# Side-chain changes in a nanobody directed at an RTX toxin-activating acyltransferase

A tryptophan on a β-strand marks the site examined here, a patch of strands, helices and loops on the RTX toxin-activating lysine-acyltransferase from Rhodobacterales. All structures and binding outcomes below are predicted, not measured.

Target sequence: MHEPGHFADRAARHFAALRQRDRGGSDPKPPFPDGWFDLDAGLYADFGAMFYLAALVPFHAGRSLAAATSTFEPALRLGQYHIFRSDGFPRAFVSWAGLSPEVERRLALKRTPLRAEEWNGGPSVWLIDFVAPFGHMREIVPRLTENPALRRLRALWLTEGSDSYRIIEWTRAAAGGRVDERVFSPARFARHLDES

Starting binder, a 124-residue nanobody (VHH): DVQLVESGGGLVHPGGSLRLSCAASGRTDSLDVTGWFRQAPGKDREFVAAIRSSGGRPYYADSVQGRFTISRDNDKNSVYLQMNSLKPEDTAVYYCAAASIGVPYRYDQLWEYWGRGTQVTVSS

Here is the predicted structure of the unmutated complex.
Amino acid sequence: MHEPGHFADRAARHFAALRQRDRGGSDPKPPFPDGWFDLDAGLYADFGAMFYLAALVPFHAGRSLAAATSTFEPALRLGQYHIFRSDGFPRAFVSWAGLSPEVERRLALKRTPLRAEEWNGGPSVWLIDFVAPFGHMREIVPRLTENPALRRLRALWLTEGSDSYRIIEWTRAAAGGRVDERVFSPARFARHLDES
Amino acid sequence: DVQLVESGGGLVHPGGSLRLSCAASGRTDSLDVTGWFRQAPGKDREFVAAIRSSGGRPYYADSVQGRFTISRDNDKNSVYLQMNSLKPEDTAVYYCAAASIGVPYRYDQLWEYWGRGTQVTVSS
Repeated sequence: MHEPGHFADRAARHFAALRQRDRGGSDPKPPFPDGWFDLDAGLYADFGAMFYLAALVPFHAGRSLAAATSTFEPALRLGQYHIFRSDGFPRAFVSWAGLSPEVERRLALKRTPLRAEEWNGGPSVWLIDFVAPFGHMREIVPRLTENPALRRLRALWLTEGSDSYRIIEWTRAAAGGRVDERVFSPARFARHLDES
Repeated sequence: DVQLVESGGGLVHPGGSLRLSCAASGRTDSLDVTGWFRQAPGKDREFVAAIRSSGGRPYYADSVQGRFTISRDNDKNSVYLQMNSLKPEDTAVYYCAAASIGVPYRYDQLWEYWGRGTQVTVSS
């Protein structure tokens, strides 16, 4: 039986052929994630919302599509993201990971991509993407830190078109209290981790 | 303000099946994820499965992938764990748990609400 309209099967064969052509005679990583084309329509809609919101923030709009995809897609596939909506429209999104001490140090010092298993490797909660083009930034961290388990949150603060970056740490001592913000250079953050 | 009640545990032979239920009550509208952890005697509590309140794909520990299925019934505020092809290694107390947004779901210490647990024993 020939079913020329069976797009998913044809696409899977196409990507399999590309993976074999792109290999250099060893077992290199494939050019596409495992399970390409296994996202449903709802997840693709969320993916679209992430890119739309990112395009409205100058820093994120300056990222390549590949760079943005490298952090948006793992969060989407792992379900560790939330899109804030009002009046039916996406307004902001956040994604998060629980990092081990070794992985958070690597992220802070080297900014190397997280592997899927590293998103749930430890108790240190990092906001991986934090995109709020309409000014909702001041609402999200206080909301998250009402949860006692999330009284400390961390993130990278990247500057568009620059290799310089900072680490932001938010803390809240008690429910209803003030959310304090500390900003670190990578070197200062490394010392901060060693002191804890 | 959120209460979780497990049911459906019991004794079963290897290869058998059980279905666990978790009924949630209280302020459930703030929850993002509901799932199951288990603890065998002398071992750390480990993640089993999770499902988001928004729907979408369930998440499973590697040790249960393909054998266990988590599902939701929004009308009953309930989450179910269908456990098939049970092995003696699955013997544990199974806990229902729930959390708000921002919680990395595999790390039990970060989850907010916990049931009392239900015993599952797989023995010949």

Numbering runs sequentially along each chain and follows no antibody scheme. Initially, the binder's CDR2 loop meets target L78 and G79 and forms a salt bridge to D38, while CDR3 reaches target residues including N120, P123, V125, L144 and N147. Each candidate adds one change to the running best, which begins as the starting design.

## 1. L110F

Predicted binding of the L110F variant shows a loss relative to the running best. The CDR3 leucine rests against target P123, whereas the variant cannot be placed reliably. A rigid aromatic ring may fit this spot less well.

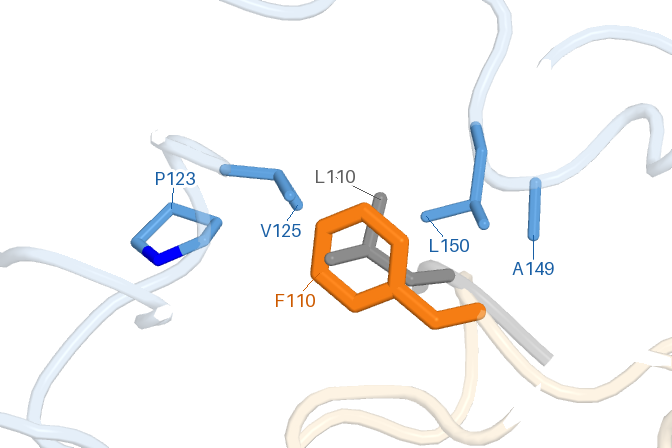
L110F near target P123, V125, A149 and L150, with the old side chain gray, the new one orange and target residues blue. Throughout, dashed lines are the polar contacts of just the one model drawn; the discussion ignores those that don't recur across predictions.

## 2. S100L

S100L renders the binder much less potent in predicted binding. The CDR3 serine only grazes target N147, and leucine leaves the complex without a dependable pose, suggesting little room for bulk here.

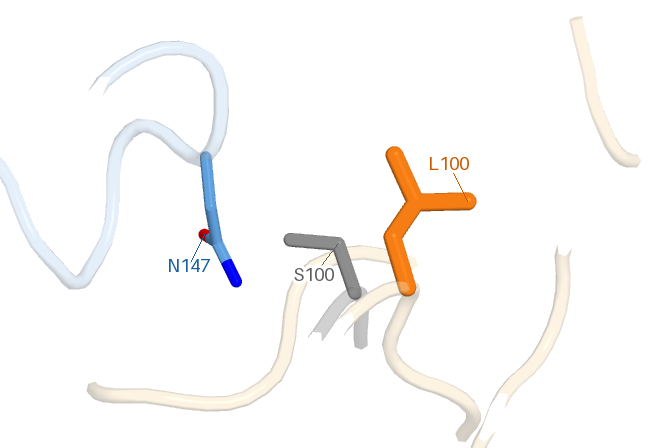
S100L beside target N147.

## 3. Y105R

Under Y105R, modelled affinity moves sharply downward. The CDR3 tyrosine hydrogen-bonds through its backbone to target N120, while the variant has no convincing placement. Arginine offers the same backbone groups, so the cause presumably lies in trading a ring for a flexible, charged side chain.

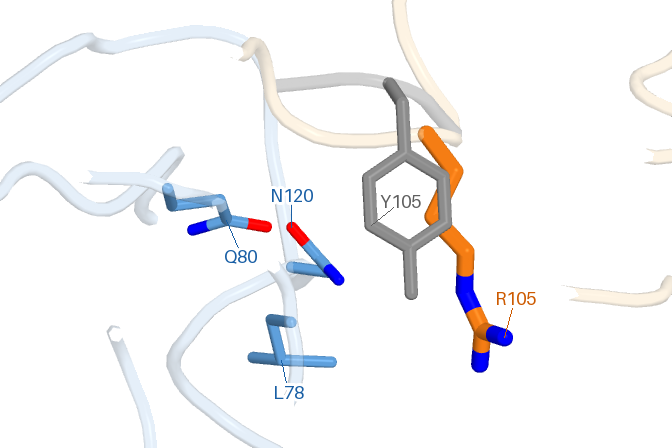
Y105R with target L78, Q80 and N120.

## 4. E112G

The predicted effect of E112G is favorable for binding. The CDR3 glutamate lies against target N147, whereas glycine only brushes N147, P148 and A149. Elsewhere, binder Y107 gains packing and a hydrogen bond at target N120, and binder Y105 loses its bond to that residue. Binder R57 exchanges its salt bridge with target D38 for contact with L43. Removing the side chain may let the loops settle differently. E112G is carried forward.

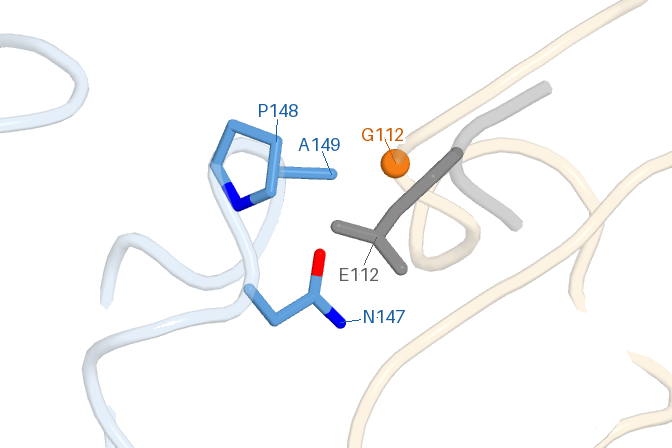
E112G with target N147, P148 and A149.

## 5. V103Y

The V103Y variant's computed affinity is far lower than that of the running best. The CDR3 valine makes a backbone hydrogen bond to target W96; with tyrosine, the binding mode becomes uncertain. The large ring plausibly prevents such a close approach.

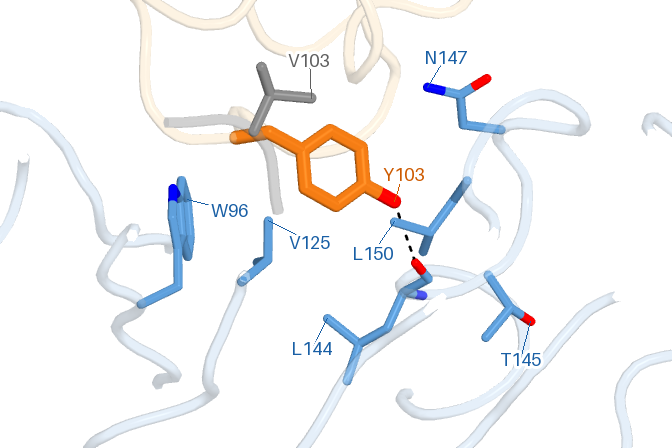
V103Y among target W96, V125, L144 and N147.

## 6. R52G

For R52G, the predicted result is a large loss in binding. The CDR2 arginine lies against target G79 and Y81 and hydrogen-bonds to Y81, including its backbone. Glycine yields no trustworthy pose, consistent with the long polar side chain anchoring this loop.

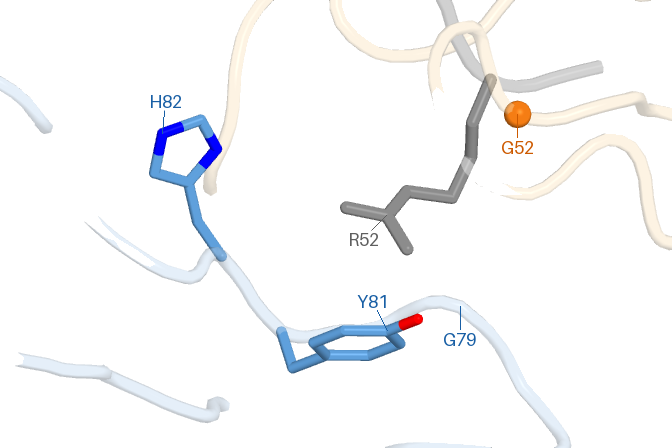
R52G with target G79, Y81 and H82.

## 7. P104V

P104V makes the nanobody a much more potent binder in the model. The CDR3 proline contacts target G98 and V125, while valine sits against Q80 and N120. Binder R57 and I101 gain backbone hydrogen bonds to target D40 and N147, respectively, and binder Y59 now meets target R77. Releasing proline's backbone constraint may improve the fit across the interface. P104V joins E112G in the running best.

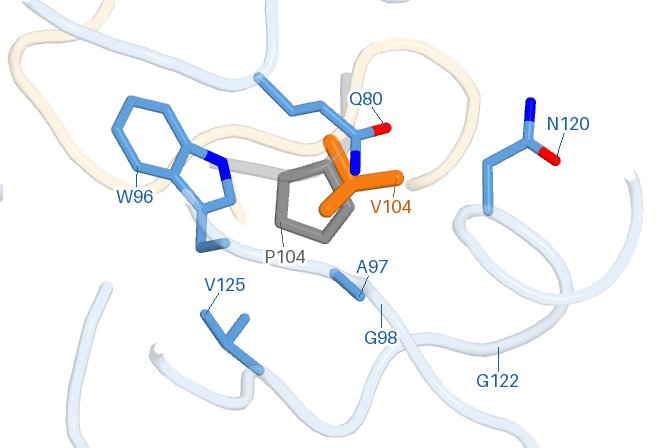
P104V among target Q80, G98, N120 and V125.

## 8. G102R

With G102R, expected affinity falls steeply. The CDR3 glycine skims target W96, V125, N147 and L150, and the arginine variant finds no reliable position. The loop probably needs glycine's small size or backbone freedom here.

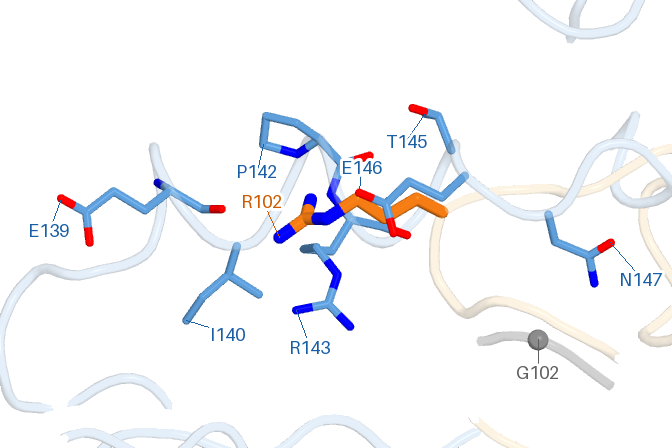
G102R laid onto the earlier design's pose, near target E139, R143, E146 and N147.

## 9. Y107L

Y107L is predicted to be strongly unfavorable for binding. The CDR3 tyrosine covers the target loop from N120 to P123 and hydrogen-bonds to the backbone of N120, G121 and G122. Leucine keeps only the packing against G122 and P123, and binder Q109 loses touch with target P123. This glycine-rich loop appears to suit a broad side chain that can also form hydrogen bonds.

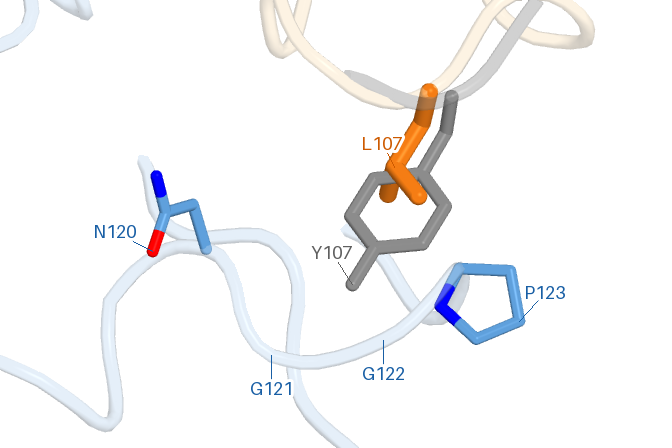
Y107L against target N120, G121, G122 and P123.

## 10. I101R

Compared with the running best, I101R has much lower modelled affinity. The CDR3 isoleucine nestles among target H82, F84, W96, R143 and L144. Arginine retains only the H82 contact and the backbone bond to target N147, while binder D32 loses its hydrogen bond to target H82. A charged group likely suits this largely hydrophobic pocket poorly.

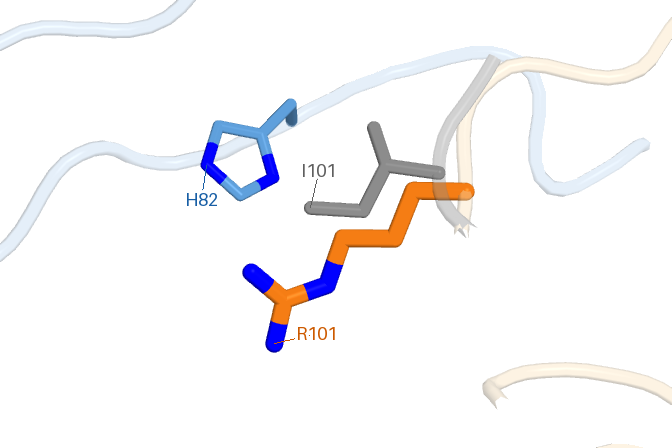
I101R beside target H82, with the old binder laid onto the new pose.

## 11. A99M

Binding computed for A99M shows a large loss. The CDR3 alanine makes only marginal contact with target N147, and the variant cannot be positioned with confidence. So light a contact does not explain the loss, though methionine may crowd the base of the loop.

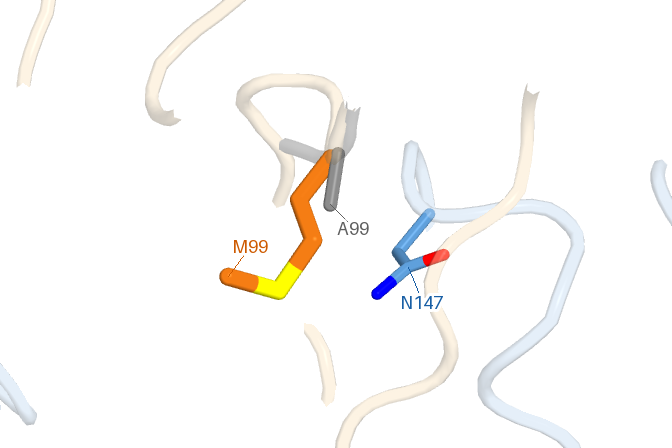
A99M laid onto the earlier design's pose, near target N147.

## 12. S100G

S100G renders the binder more potent in predicted binding. In the running best, the serine now presses against target N147 and hydrogen-bonds to its backbone. Glycine instead bonds to N147 through its own backbone. Together with S100L, this suggests that a close main-chain approach matters more here than a side chain. S100G is carried forward with P104V and E112G.

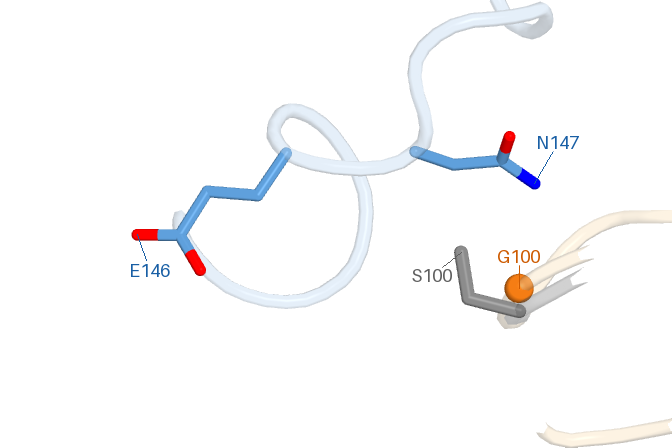
S100G with target E146 and N147.

## 13. Y105S

Under Y105S, computed affinity drops markedly. The tyrosine by now leans on target G79 and hydrogen-bonds to its backbone, whereas serine holds no lasting contact. Binder R52 and Y107 also lose packing against target Y81 and N120, respectively. Serine seems too short to fill the ring's place.

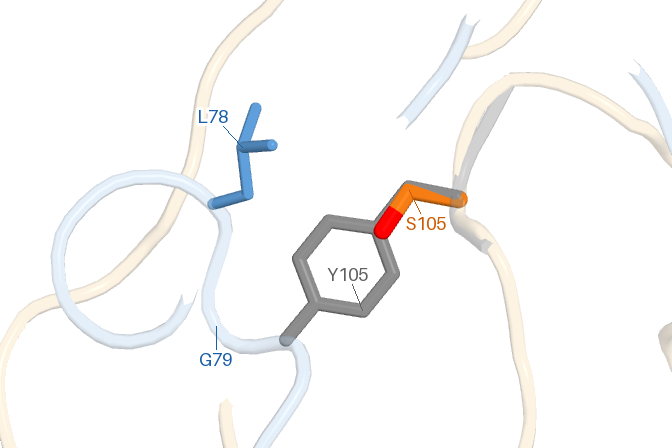
Y105S with target L78 and G79.

## 14. Q109E

The expected effect of Q109E is roughly neutral for binding. Both residues at this CDR3 position rest on target P123, so their shared shape may count for more than charge. The change is not kept.

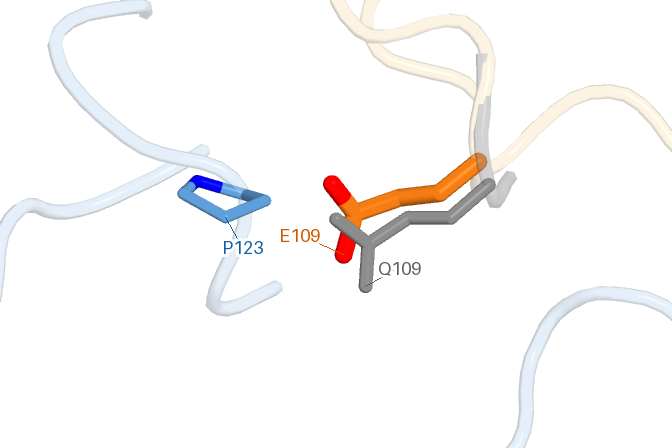
Q109E beside target P123.

## 15. V103D

The V103D variant's predicted affinity is lower than that of the running best. The backbone bond to target W96 survives. Binder R52 gains contact with target G79, and binder Y113 bonds to the backbone of target E146, but binder R57 and Y105 lose packing against target L43 and G79, respectively. Aspartate may fit where tyrosine does not, yet pay for placing a charge in nonpolar surroundings.

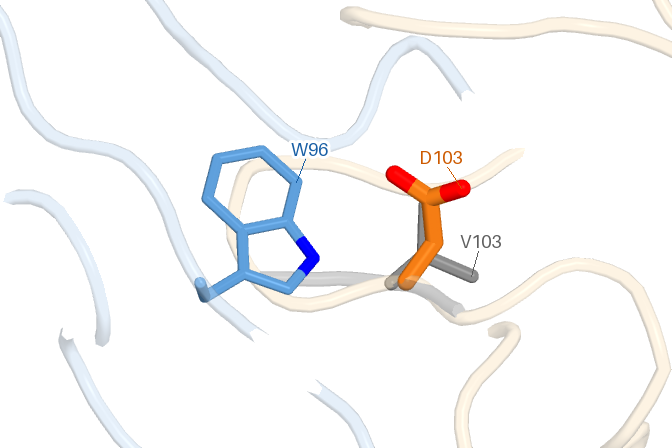
V103D beside target W96.

## 16. Y105L

For Y105L, modelled binding shows a loss against the running best. Tyrosine's packing and hydrogen bond at target G79 give way to a glancing contact with L78. The penalty is milder than with serine or arginine, so nonpolar bulk may partly stand in for the ring.

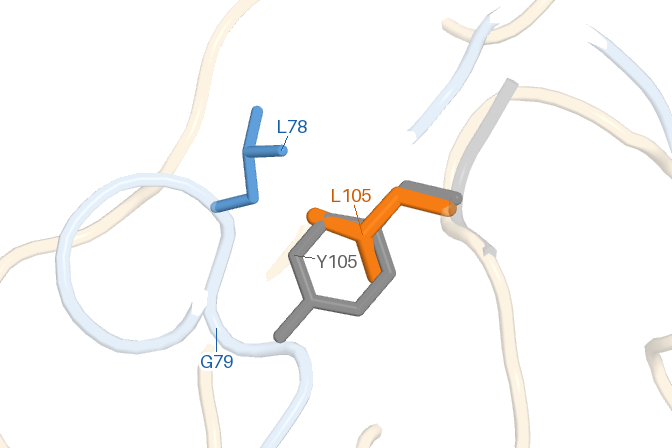
Y105L with target L78 and G79.

## 17. G56D

G56D leaves predicted binding potency about unchanged. The CDR2 glycine scarcely reaches target D40, and aspartate makes no consistent contact, suggesting a peripheral position. Binder V104 gains contact with target G98, while binder Y59 loses its bond to the backbone of target G79. The change is not kept.

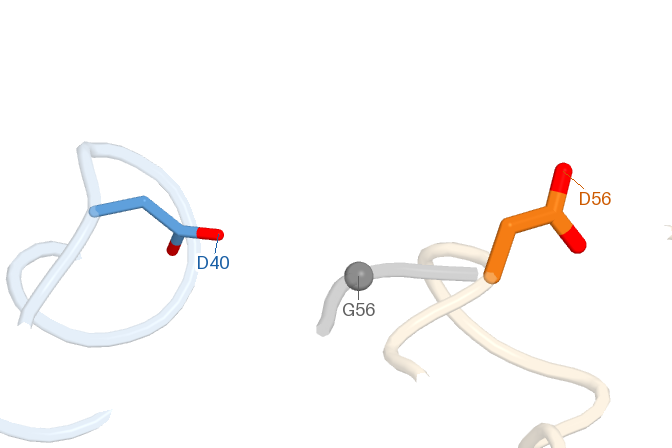
G56D near target D40.

## 18. R106N

Under R106N, expected affinity moves far downward. The CDR3 arginine lies along target N120 and hydrogen-bonds to its backbone, while the variant has no well-defined pose. Asparagine may lack the necessary reach.

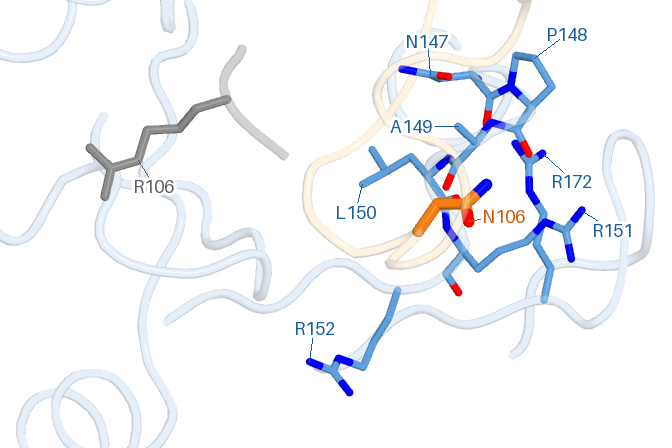
R106N laid onto the earlier design's pose, with target N147 through R152 and R172.

## The resulting design and what the target favors

The overall best design is S100G + P104V + E112G, predicted to bind far better than the starting nanobody.

Final sequence: DVQLVESGGGLVHPGGSLRLSCAASGRTDSLDVTGWFRQAPGKDREFVAAIRSSGGRPYYADSVQGRFTISRDNDKNSVYLQMNSLKPEDTAVYYCAAAGIGVVYRYDQLWGYWGRGTQVTVSS

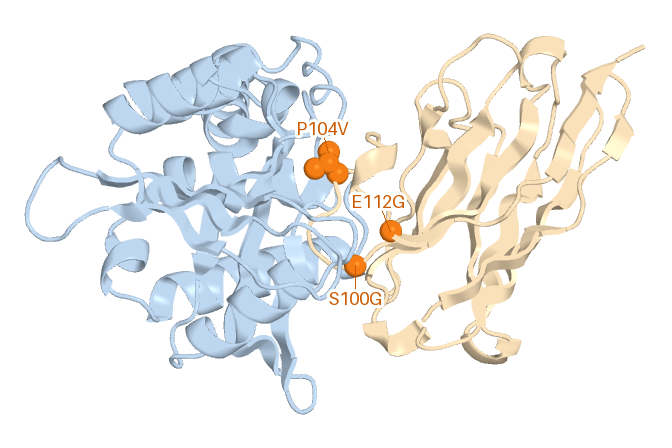
The final complex, with the target pale blue, the binder pale orange and side chains that differ from the start as orange spheres.

CDR3 carries most of this confidently modelled interface. The predictions favor hydrophobic I101 for the pocket around target W96, tyrosines at binder positions 105 and 107 for target G79 and the N120–P123 loop, and long arginines at binder positions 52 and 106 for target Y81 and N120. Many of these contacts involve the target's backbone. Binder D32, R57 and Y59 also make hydrogen bonds, although no candidate tests them.

Around these anchors, the predictions favor compact binder residues: alanine at 99, glycine at 100, 102 and 112, and valine at 103 and 104. Binder positions 56 and 109 tolerate an acidic residue without predicted benefit. The predictions disfavor added bulk at 99, 100, 102, 103 or 110, the charged replacements tried at 101, 103 and 105, proline at 104, and shorter side chains in place of the anchoring tyrosines and arginines.